# Fitting an antibody to a monooxygenase's helix and strand

We start with an antibody Fv whose heavy-chain CDR3 lies across a helix and a neighbouring strand of its target, an antibiotic biosynthesis monooxygenase from Actinomycetes.

Target: MYVCVNRIRVIGSTEEYERVYREGSDFMATLPGHVRHKLLRSQREPAVYFSVAEWTDAESYRRMCEVPKVREIFDQVSDIIELENHECLIAYQGE

Starting design: VH: QVQLVQSGGEVKKPGASVKVSCKASGYTYGLRGVSWVRQAPGQGLEWMGWINANEGLIKYAQKVQGRVSMTIDTHTSTANMELRSLRSDDTAVYYCAKLNGFIIGGFYFLDIAVWGQGTTVTVSS VL: DVVMTQSPLSLPVTLGQPASISCRSSQSLVDRSGLNSLSWFQQRPGQSPRRLIYKVSKRASGVPDRFSGSGSGTDFTLKISRVEAEDVGVYYCMQNLQGLYTFGGGTKVEIK

The two are predicted to dock like this:
């Protein structure tokens, strides 16, 4: 399991960002190796989000990043967000 | 609304160094990326380099490689550019500009967006 | 280094008429996924530059829809459908292939 965690600061419209995220995650869900996505609103920091995306392996994540339509989705938000990307493996998972 | 406010103009002699500051205001996340561009009198824009604190990456234009250093303090939202061994053809207006976007999956989604007001550096003997 | 060549260097225009600025790169700006990346900036007299267009054809926030960008590979165009007095200034294209930026030499737009 390959988990991508992003901290996102929206510097444009949060409504626009959430709309693009939903459309983008719907498309990414059609790609091989997608498991699930969540977009979380910070309750402490206004206009801050965390995304958690699970992929079966690093290779499926890399293939997703190379898809032209995924690249276009990233382009839609490149001007309205700042993003800190973390590619992770699960160190512990409780019940 | 983000603003970039630069340090005041400077007059320097050949061989000296100059340090231009760039501070973001109206921005609570902290300045994470800055590009530097200069414009000699009556001339076009010339890219000097950028720094991206999120990736820990710096790129310099070849023309200034070896003479330039760029830093960013994300806690104070302050970027600095230092140009050493000044020559008369370094006389220019120096702009900082916010580096928008991110690097993901090995792809560069970076561009130059909000610009500072410019800092005039005059190098004369 | 990628060299960006703009034409014309000076463009006198009549208010309300269209204007077109060309930008040509010394090598293809197509990345490994087949997408181009080129930006256009406007510098009004006495002001800092501002971004007009990025990713060839996307208008930056607050840019009027009379500005449009097009092109691919090595040839790119900025068009103003109806020139207004506030459009006076110098226009620059910029490539950002692989995070290394190069500006064109600029095109000065003036009202005649």
């Amino acid at each position: 399991m390959y988990v991508c965690v992003n901290r996102i600061r929206v510097i444009g419209s949060t409504e626009e960002y959430e709309r693009v995220y939903r459309e983008g995650s719907d498309f990414m869900a059609t790609l091989p190796g997608h498991v699930r996505h969540k977009l979380l609103r910070s309750q402490r920091e206004p206009a801050v989000y965390f995304s958690v995306a699970e992929w079966t392996d690093a290779e499926s994540y890399r293939r997703m990043c190379e898809v032209p339509k995924v690249r276009e989705i990233f382009d839609q938000v490149s001007d309205i967000i700042e993003l800190e990307n973390h590619e992770c493996l699960i160190a512990y998972q409780g019940e | 609304q983000v603003q970039l406010v630069q340090s005041g103009g400077e007059v320097k002699k050949p061989g000296a160094s100059v340090k231009v500051s760039c501070k973001a205001s109206g921005y609570t996340y902290g300045l994470r990326g800055v590009s530097w561009v200069r414009q000699a009198p009556g001339q076009g824009l010339e890219w000097m380099g950028w720094i991206n604190a999120n990736e820990g990456l710096i790129k310099y234009a070849q023309k200034v490689q070896g003479r330039v250093s760029m830093t960013i303090d994300t806690h104070t939202s302050t970027a600095n550019m230092e140009l050493r061994s000044l020559r008369s053809d370094d006389t220019a207006v120096y702009y900082c500009a916010k580096l928008n976007g991110f690097i993901i999956g090995g792809f560069y989604f970076l561009d130059i967006a909000v610009w500072g007001q410019g800092t005039t550096v005059t190098v004369s003997s | 280094d990628v060299v960006m060549t703009q034409s014309p260097l000076s463009l006198p225009v009549t208010l309300g008429q269209p204007a077109s600025i060309s930008c040509r790169s010394s090598q293809s700006l197509v990345d490994r996924s087949g997408l181009n990346s080129l930006s256009w900036f406007q510098q009004r007299p006495g002001q800092s530059p501002r971004r007009l267009i990025y990713k060839v054809s996307k208008r930056a926030s607050g840019v009027p829809d009379r500005f449009s960008g097009s092109g691919s590979g090595t040839d790119f165009t900025l068009k103003i459908s109806r020139v207004e007095a506030e459009d006076v200034g110098v226009y620059y294209c910029m490539q950002n292939l692989q995070g290394l930026y190069t500006f064109g030499g600029g095109t000065k737009v003036e009202i005649k």

H: and L: mark the antibody's heavy and light chains, each numbered sequentially, and residues without a prefix belong to the target. Every structure and outcome here is a model's prediction, with nothing measured at the bench.

At the centre, H:Phe102 nestles among Phe74, Val77, Ser78, Ile81 and Leu83. Salt bridges surround it, joining H:Lys98 to Glu82, L:Asp31 to Arg71, L:Arg51 to Asp79 and L:Lys55 to Asp75. Each step mutates the baseline, meaning the best design so far.

## Step 1: H:Asn54Met, H:Gly101Gln, H:Ile104Tyr

H:Asn54 grazes Leu83, H:Gly101 shares a backbone hydrogen bond with Ser78, and H:Ile104 rests against Phe74 and Asn85. With all three mutated, the design is far less likely to bind, by the model, and the baseline stays. No reliable placement emerges. Larger side chains may crowd CDR3, but we cannot single one out.

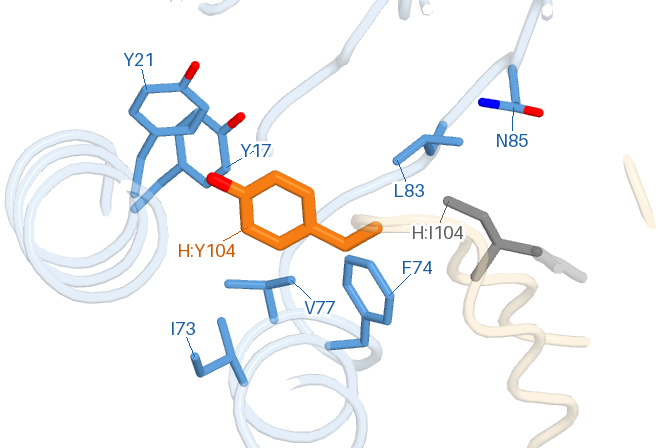
H:Ile104Tyr overlaid on the earlier pose near Phe74 and Asn85, with the old side chain gray, the new one orange and target residues blue. These views use one predicted model apiece and draw its polar contacts as dashes; the text follows the consensus of the predictions, so the two can differ.

## Step 2: H:Gly101Phe, H:Gly105Ser, H:Phe107Val

Here H:Gly101 bonds to Ser78, H:Gly105 skims Cys65, and H:Phe107 leans on Glu66 and Arg71. The variant is expected to be a much weaker binder, so we leave it. The model cannot dock it with confidence. Perhaps the loop needs its glycines to bend, or its ring to cover Arg71.

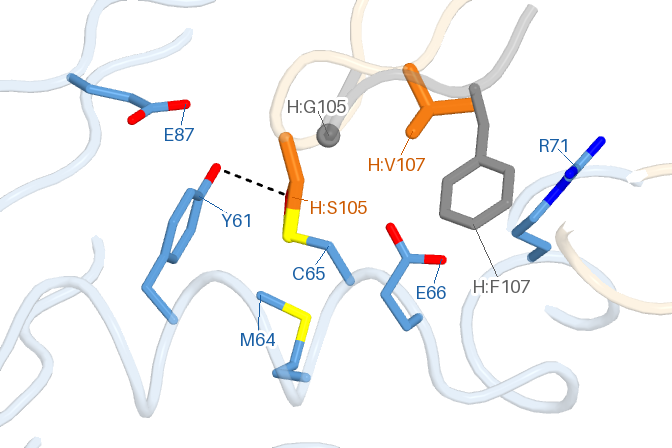
H:Gly105Ser and H:Phe107Val beside Cys65, Glu66 and Arg71.

## Step 3: H:Phe109Leu

The ring of H:Phe109 touches Arg71, Phe74 and Asp75. With leucine, we expect a stronger binder, and this becomes the baseline. Leucine keeps only Phe74, while L:Arg32 and L:Ser33 gain contact with Glu66 and L:Tyr54 eases off Asp79. The light chain may settle more favourably, though the local contacts alone don't explain the gain.

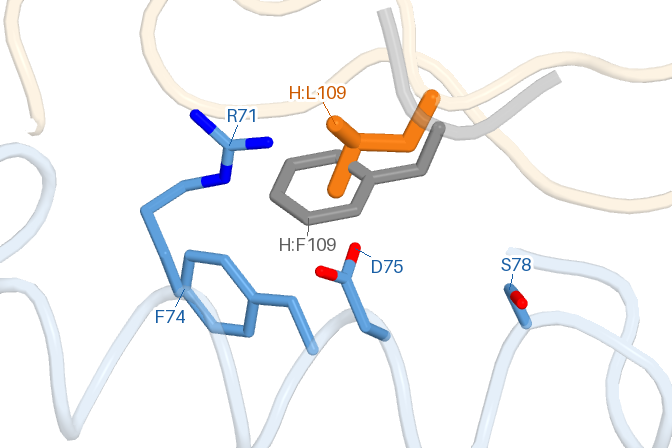
H:Phe109Leu with Arg71, Phe74 and Asp75.

## Step 4: H:Thr28Asn

H:Thr28, in CDR1, has no consistent contact with the target. By the model, asparagine leaves binding about as likely, and the baseline is unchanged. The new residue finds no partner either. Elsewhere, L:Tyr54 gains a hydrogen bond to Asp79 and H:Arg32 loses contact with Glu82, possibly an even trade.

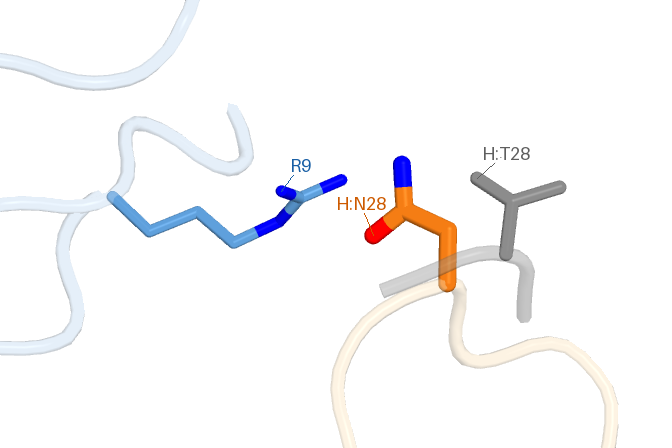
H:Thr28Asn shown with Arg9.

## Step 5: H:Glu55Asn

In CDR2, H:Glu55 brushes the strand at Leu83, Glu84 and Asn85. Asparagine makes binding much less likely in the model, so glutamate stays. The variant has no dependable position on the target. Side-chain length may matter, but such light contacts hardly explain so large a loss.

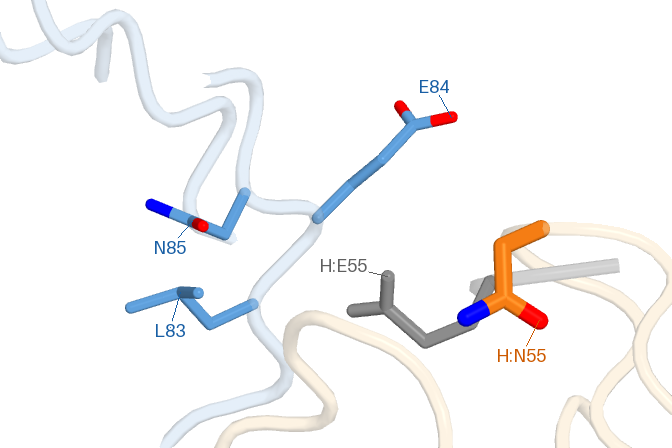
H:Glu55Asn laid onto the earlier pose beside Leu83, Glu84 and Asn85.

## Step 6: H:Tyr29Val

H:Tyr29 lies against Arg9, Ile11 and Ala47. A far weaker binder is expected with valine, and we keep tyrosine. The model no longer settles on a complex. A short, branched side chain probably cannot span the surface that the ring covers.

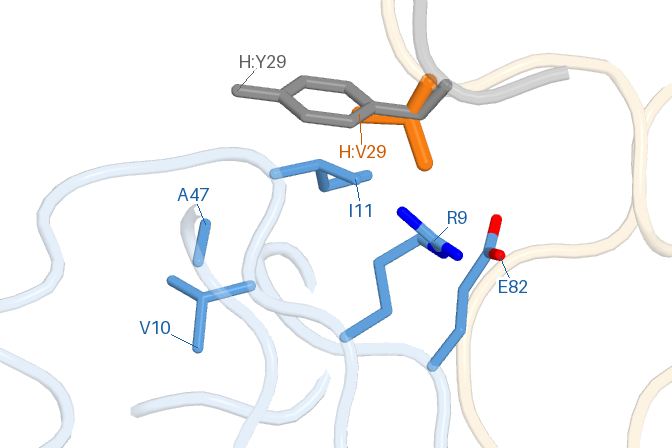
H:Tyr29Val near Arg9, Ile11 and Ala47.

## Step 7: H:Asn100Tyr

H:Asn100 hydrogen-bonds to Asp79. The model finds the tyrosine version much less likely to bind, and the baseline holds. Tyrosine makes no lasting contact, and L:Arg32 loses Glu66. The compact amide seems to put a donor where the bulky ring cannot.

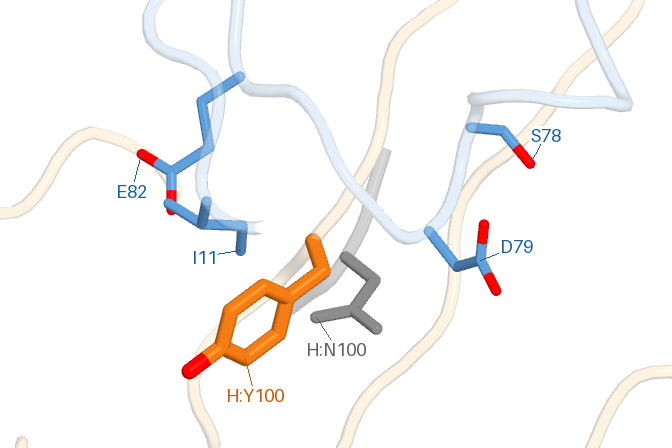
H:Asn100Tyr with Ser78, Asp79 and Glu82.

## Step 8: L:Tyr54Lys

Turn to the light-chain framework, where L:Tyr54 just reaches Asp79. With lysine, the design is expected to bind about as well, and we don't carry it forward. Lysine does form a salt bridge with Asp79 and a hydrogen bond to Ser78. The cost of shedding water may cancel these, and Asp79 already has L:Arg51 as a partner.

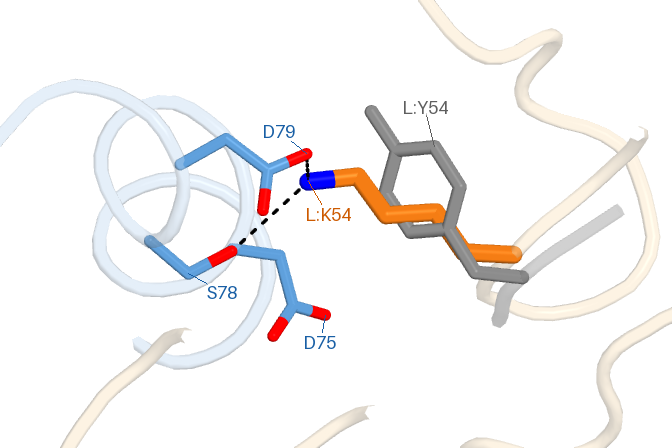
L:Tyr54Lys beside Asp75, Ser78 and Asp79.

## Step 9: H:Glu55Gln, H:Leu109Tyr, L:Val30Glu

H:Glu55 skims the strand, H:Leu109 touches Phe74, and L:Val30 has no regular partner. This combination is more likely to bind, by the model, and all three mutations enter the baseline.

H:Tyr109 contacts Arg71, Phe74 and Asp75 and hydrogen-bonds to Arg71. H:Gln55 stays peripheral, and L:Glu30 remains unengaged. Meanwhile H:Ile104 reaches Leu83 and L:Lys55 bonds to Asp75's backbone, though L:Ser33 loses Glu66. Tyrosine's hydroxyl, which phenylalanine lacks, plausibly helps, but the three share the credit.

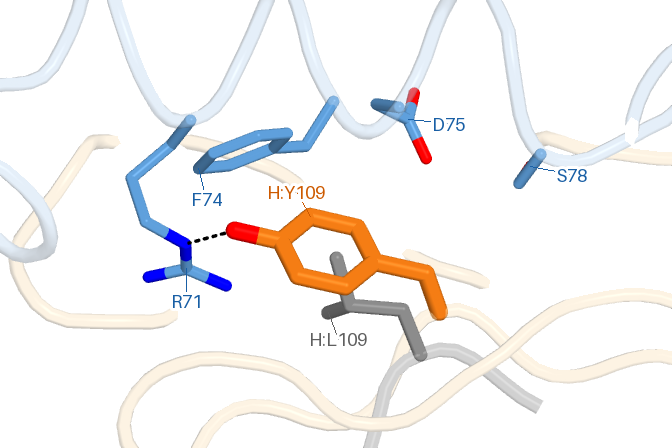
H:Leu109Tyr among Arg71, Phe74 and Asp75.

## Step 10: H:Thr28Asn, H:Phe107His, L:Tyr101Met

Of these residues, only H:Phe107 steadily touches the target, at Glu66 and Arg71. The result is expected to be a stronger binder, and we adopt all three mutations.

Histidine keeps both contacts and hydrogen-bonds to each, while the other two positions stay unengaged. L:Asp31 now lies against Arg71, and L:Ser33 no longer does. A polar ring probably suits these charged neighbours, although its effect isn't isolated.

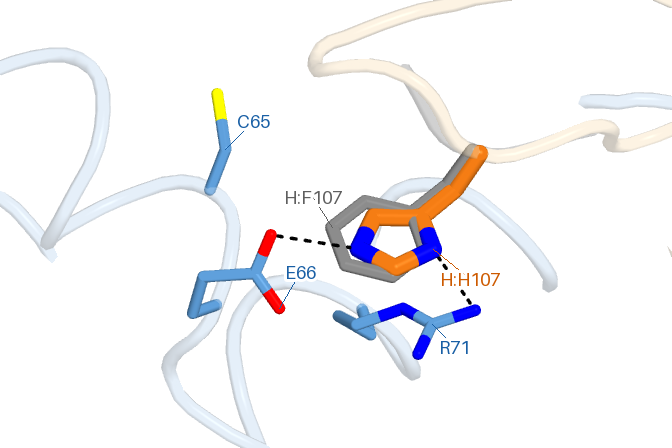
H:Phe107His next to Glu66 and Arg71.

## Step 11: H:Phe102His

H:Phe102 fills the patch formed by Phe74, Val77, Ser78, Ile81 and Leu83. With histidine, binding becomes far less likely, by the model, so phenylalanine remains. No convincing complex forms. These surroundings are mostly hydrophobic and probably offer a polar ring little in exchange for its water.

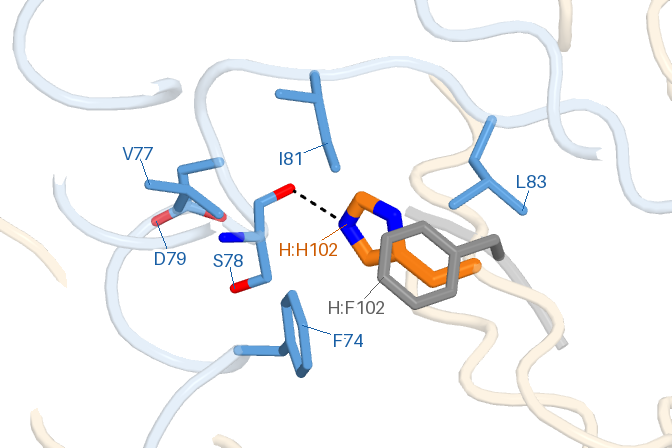
H:Phe102His among Phe74, Val77, Ile81 and Leu83.

## Step 12: H:Phe102Leu, H:Ile104Leu, L:Leu35Arg

H:Phe102 and H:Ile104 share Phe74 and Leu83, while L:Leu35 lies along Arg71, Glu72 and Asp75. We expect a much weaker binder from this trio and keep the baseline. The model cannot place it reliably. Reshaping the hydrophobic centre could be responsible, as could putting a positive charge beside Arg71.

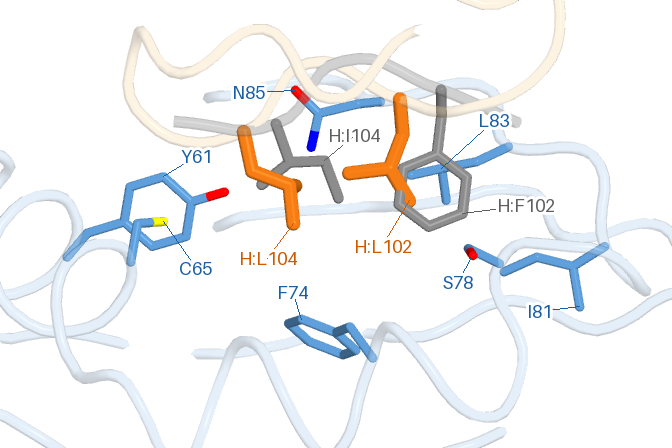
H:Phe102Leu and H:Ile104Leu near Phe74, Ile81 and Leu83.

## Step 13: H:Tyr109Gly

H:Tyr109 covers Arg71, Phe74 and Asp75, with a hydrogen bond to the arginine. The glycine variant is much less likely to bind, in the model's view, and is set aside. Glycine holds no contact, and H:Phe102 loses Val77 and Ser78, despite gains at the rim by H:Arg32 and L:Ser33. A side chain here may therefore also support the central ring.

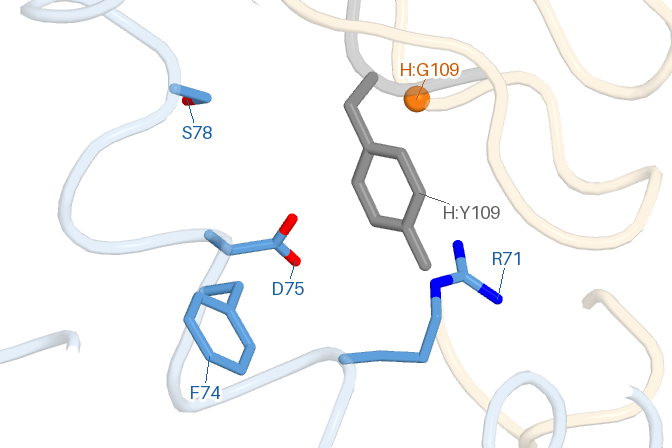
H:Tyr109Gly with Arg71, Phe74, Asp75 and Ser78.

## Step 14: H:Gln55Glu, H:His107Phe, H:Tyr109Phe

These mutations restore three starting residues. H:Gln55 grazes the strand, H:His107 hydrogen-bonds to Glu66 and Arg71, and H:Tyr109 bonds to Arg71. The expectation is a far weaker binder, so the baseline stands. Both phenylalanines touch the same neighbours but cannot make those bonds, and H:Ile104 slips from Leu83 to Asn85. That suggests the polar groups matter, though the restored glutamate may contribute.

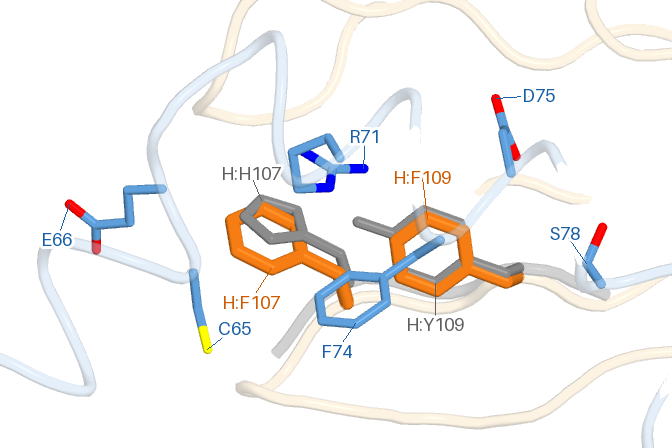
H:Tyr109Phe and H:His107Phe around Glu66, Arg71 and Phe74.

## Step 15: H:Asn54Arg, H:Tyr109Met, L:Asp31Glu

H:Asn54 now rests on Glu84, while H:Tyr109 and L:Asp31 hold Arg71 by a hydrogen bond and a salt bridge. By the model, this variant is far less likely to bind, and we drop it.

The antibody shifts. H:Arg54 bonds to Ser78, Asp79 and Leu83, but H:Met109 retains only a contact with Arg71, L:Glu31 disengages, and H:Asn100 and H:Gly101 lose their hydrogen bonds. The new bonds apparently cannot repay the lost ones.

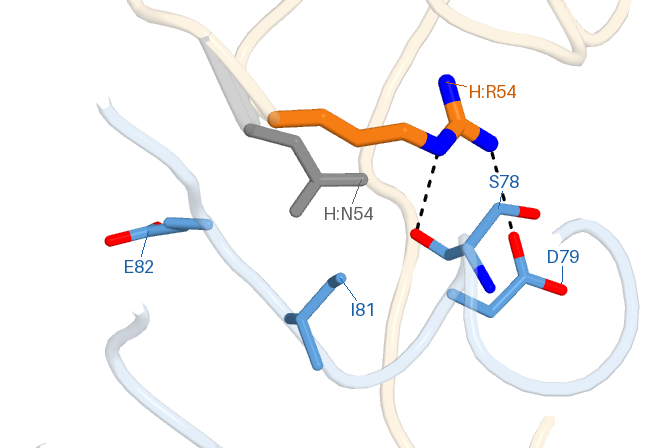
H:Asn54Arg near Ser78 and Asp79, with the old binder laid onto the new pose.

## Step 16: H:Phe102Leu

This time H:Phe102, spanning the patch from Phe74 to Leu83, becomes leucine alone. It is expected to give a much weaker binder, and the ring stays. Leucine loses Phe74 while keeping the other neighbours, and the hydrogen bonds from H:Tyr27, H:Asn100 and H:Gly101 disappear. Together with the histidine result, this suggests the site needs both size and hydrophobicity.

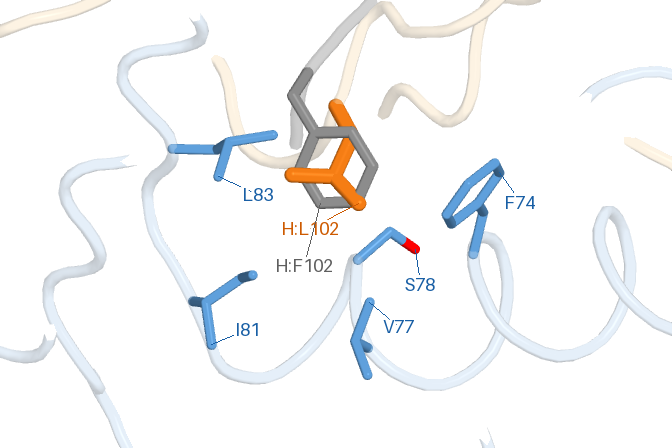
H:Phe102Leu with Phe74, Val77, Ile81 and Leu83.

## Step 17: H:Gly101Leu, H:Gly105Val, H:Tyr109Met

H:Gly101 bonds to Ser78's backbone, H:Gly105 brushes Cys65 and Glu66, and H:Tyr109 holds the helix around Arg71. Binding is much less likely after these mutations, by the model, leaving the baseline in place. No trustworthy arrangement appears. Crowding at the glycines and losing tyrosine's hydrogen bond are both plausible causes.

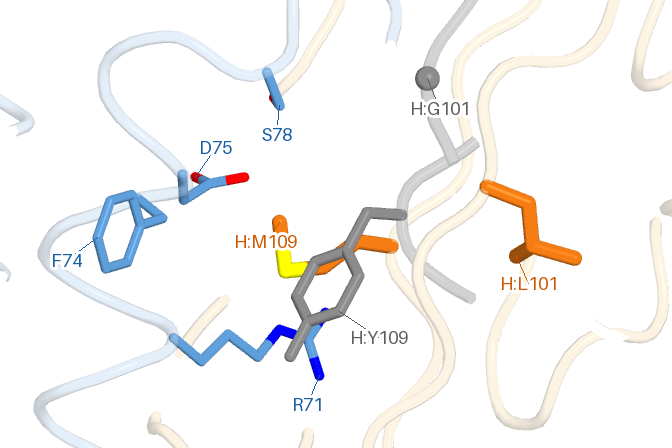
H:Tyr109Met and H:Gly101Leu near Arg71, Phe74 and Ser78.

## What this target wants

The best design is the baseline from step 10, expected to be a far stronger binder than the start, with a confidently modelled interface. It carries H:Thr28Asn, H:Glu55Gln, H:Phe107His, H:Phe109Tyr, L:Val30Glu and L:Tyr101Met.

Final design: VH: QVQLVQSGGEVKKPGASVKVSCKASGYNYGLRGVSWVRQAPGQGLEWMGWINANQGLIKYAQKVQGRVSMTIDTHTSTANMELRSLRSDDTAVYYCAKLNGFIIGGHYYLDIAVWGQGTTVTVSS VL: DVVMTQSPLSLPVTLGQPASISCRSSQSLEDRSGLNSLSWFQQRPGQSPRRLIYKVSKRASGVPDRFSGSGSGTDFTLKISRVEAEDVGVYYCMQNLQGLMTFGGGTKVEIK

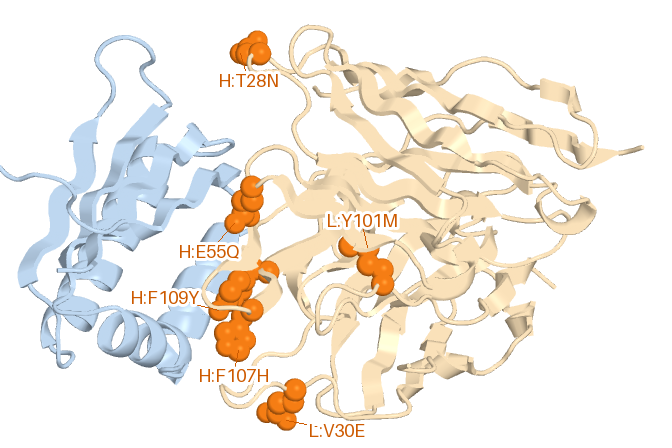
The whole final complex, with the target pale blue, the binder pale orange and side chains that differ from the start as orange spheres.

The predictions favor a large, nonpolar ring, H:Phe102, in the patch between Phe74 and Leu83. Around Glu66 and Arg71 they favor rings that also hydrogen-bond, H:His107 and H:Tyr109, though that evidence comes from combined mutations. At the edges, they favor an aromatic H:Tyr29 against Arg9, a compact donor in H:Asn100 for Asp79, and apparently the length of glutamine or glutamate at heavy position 55.

They argue against making the central ring smaller or polar, and against stripping the side chain from H:Tyr109. H:Gly101 and H:Gly105 are safest left alone, since every combination that enlarges them fares badly. And an added salt bridge to Asp79 brings no predicted gain by itself, so the predictions favor preserving the central fit and its hydrogen bonds over adding charge at the rim.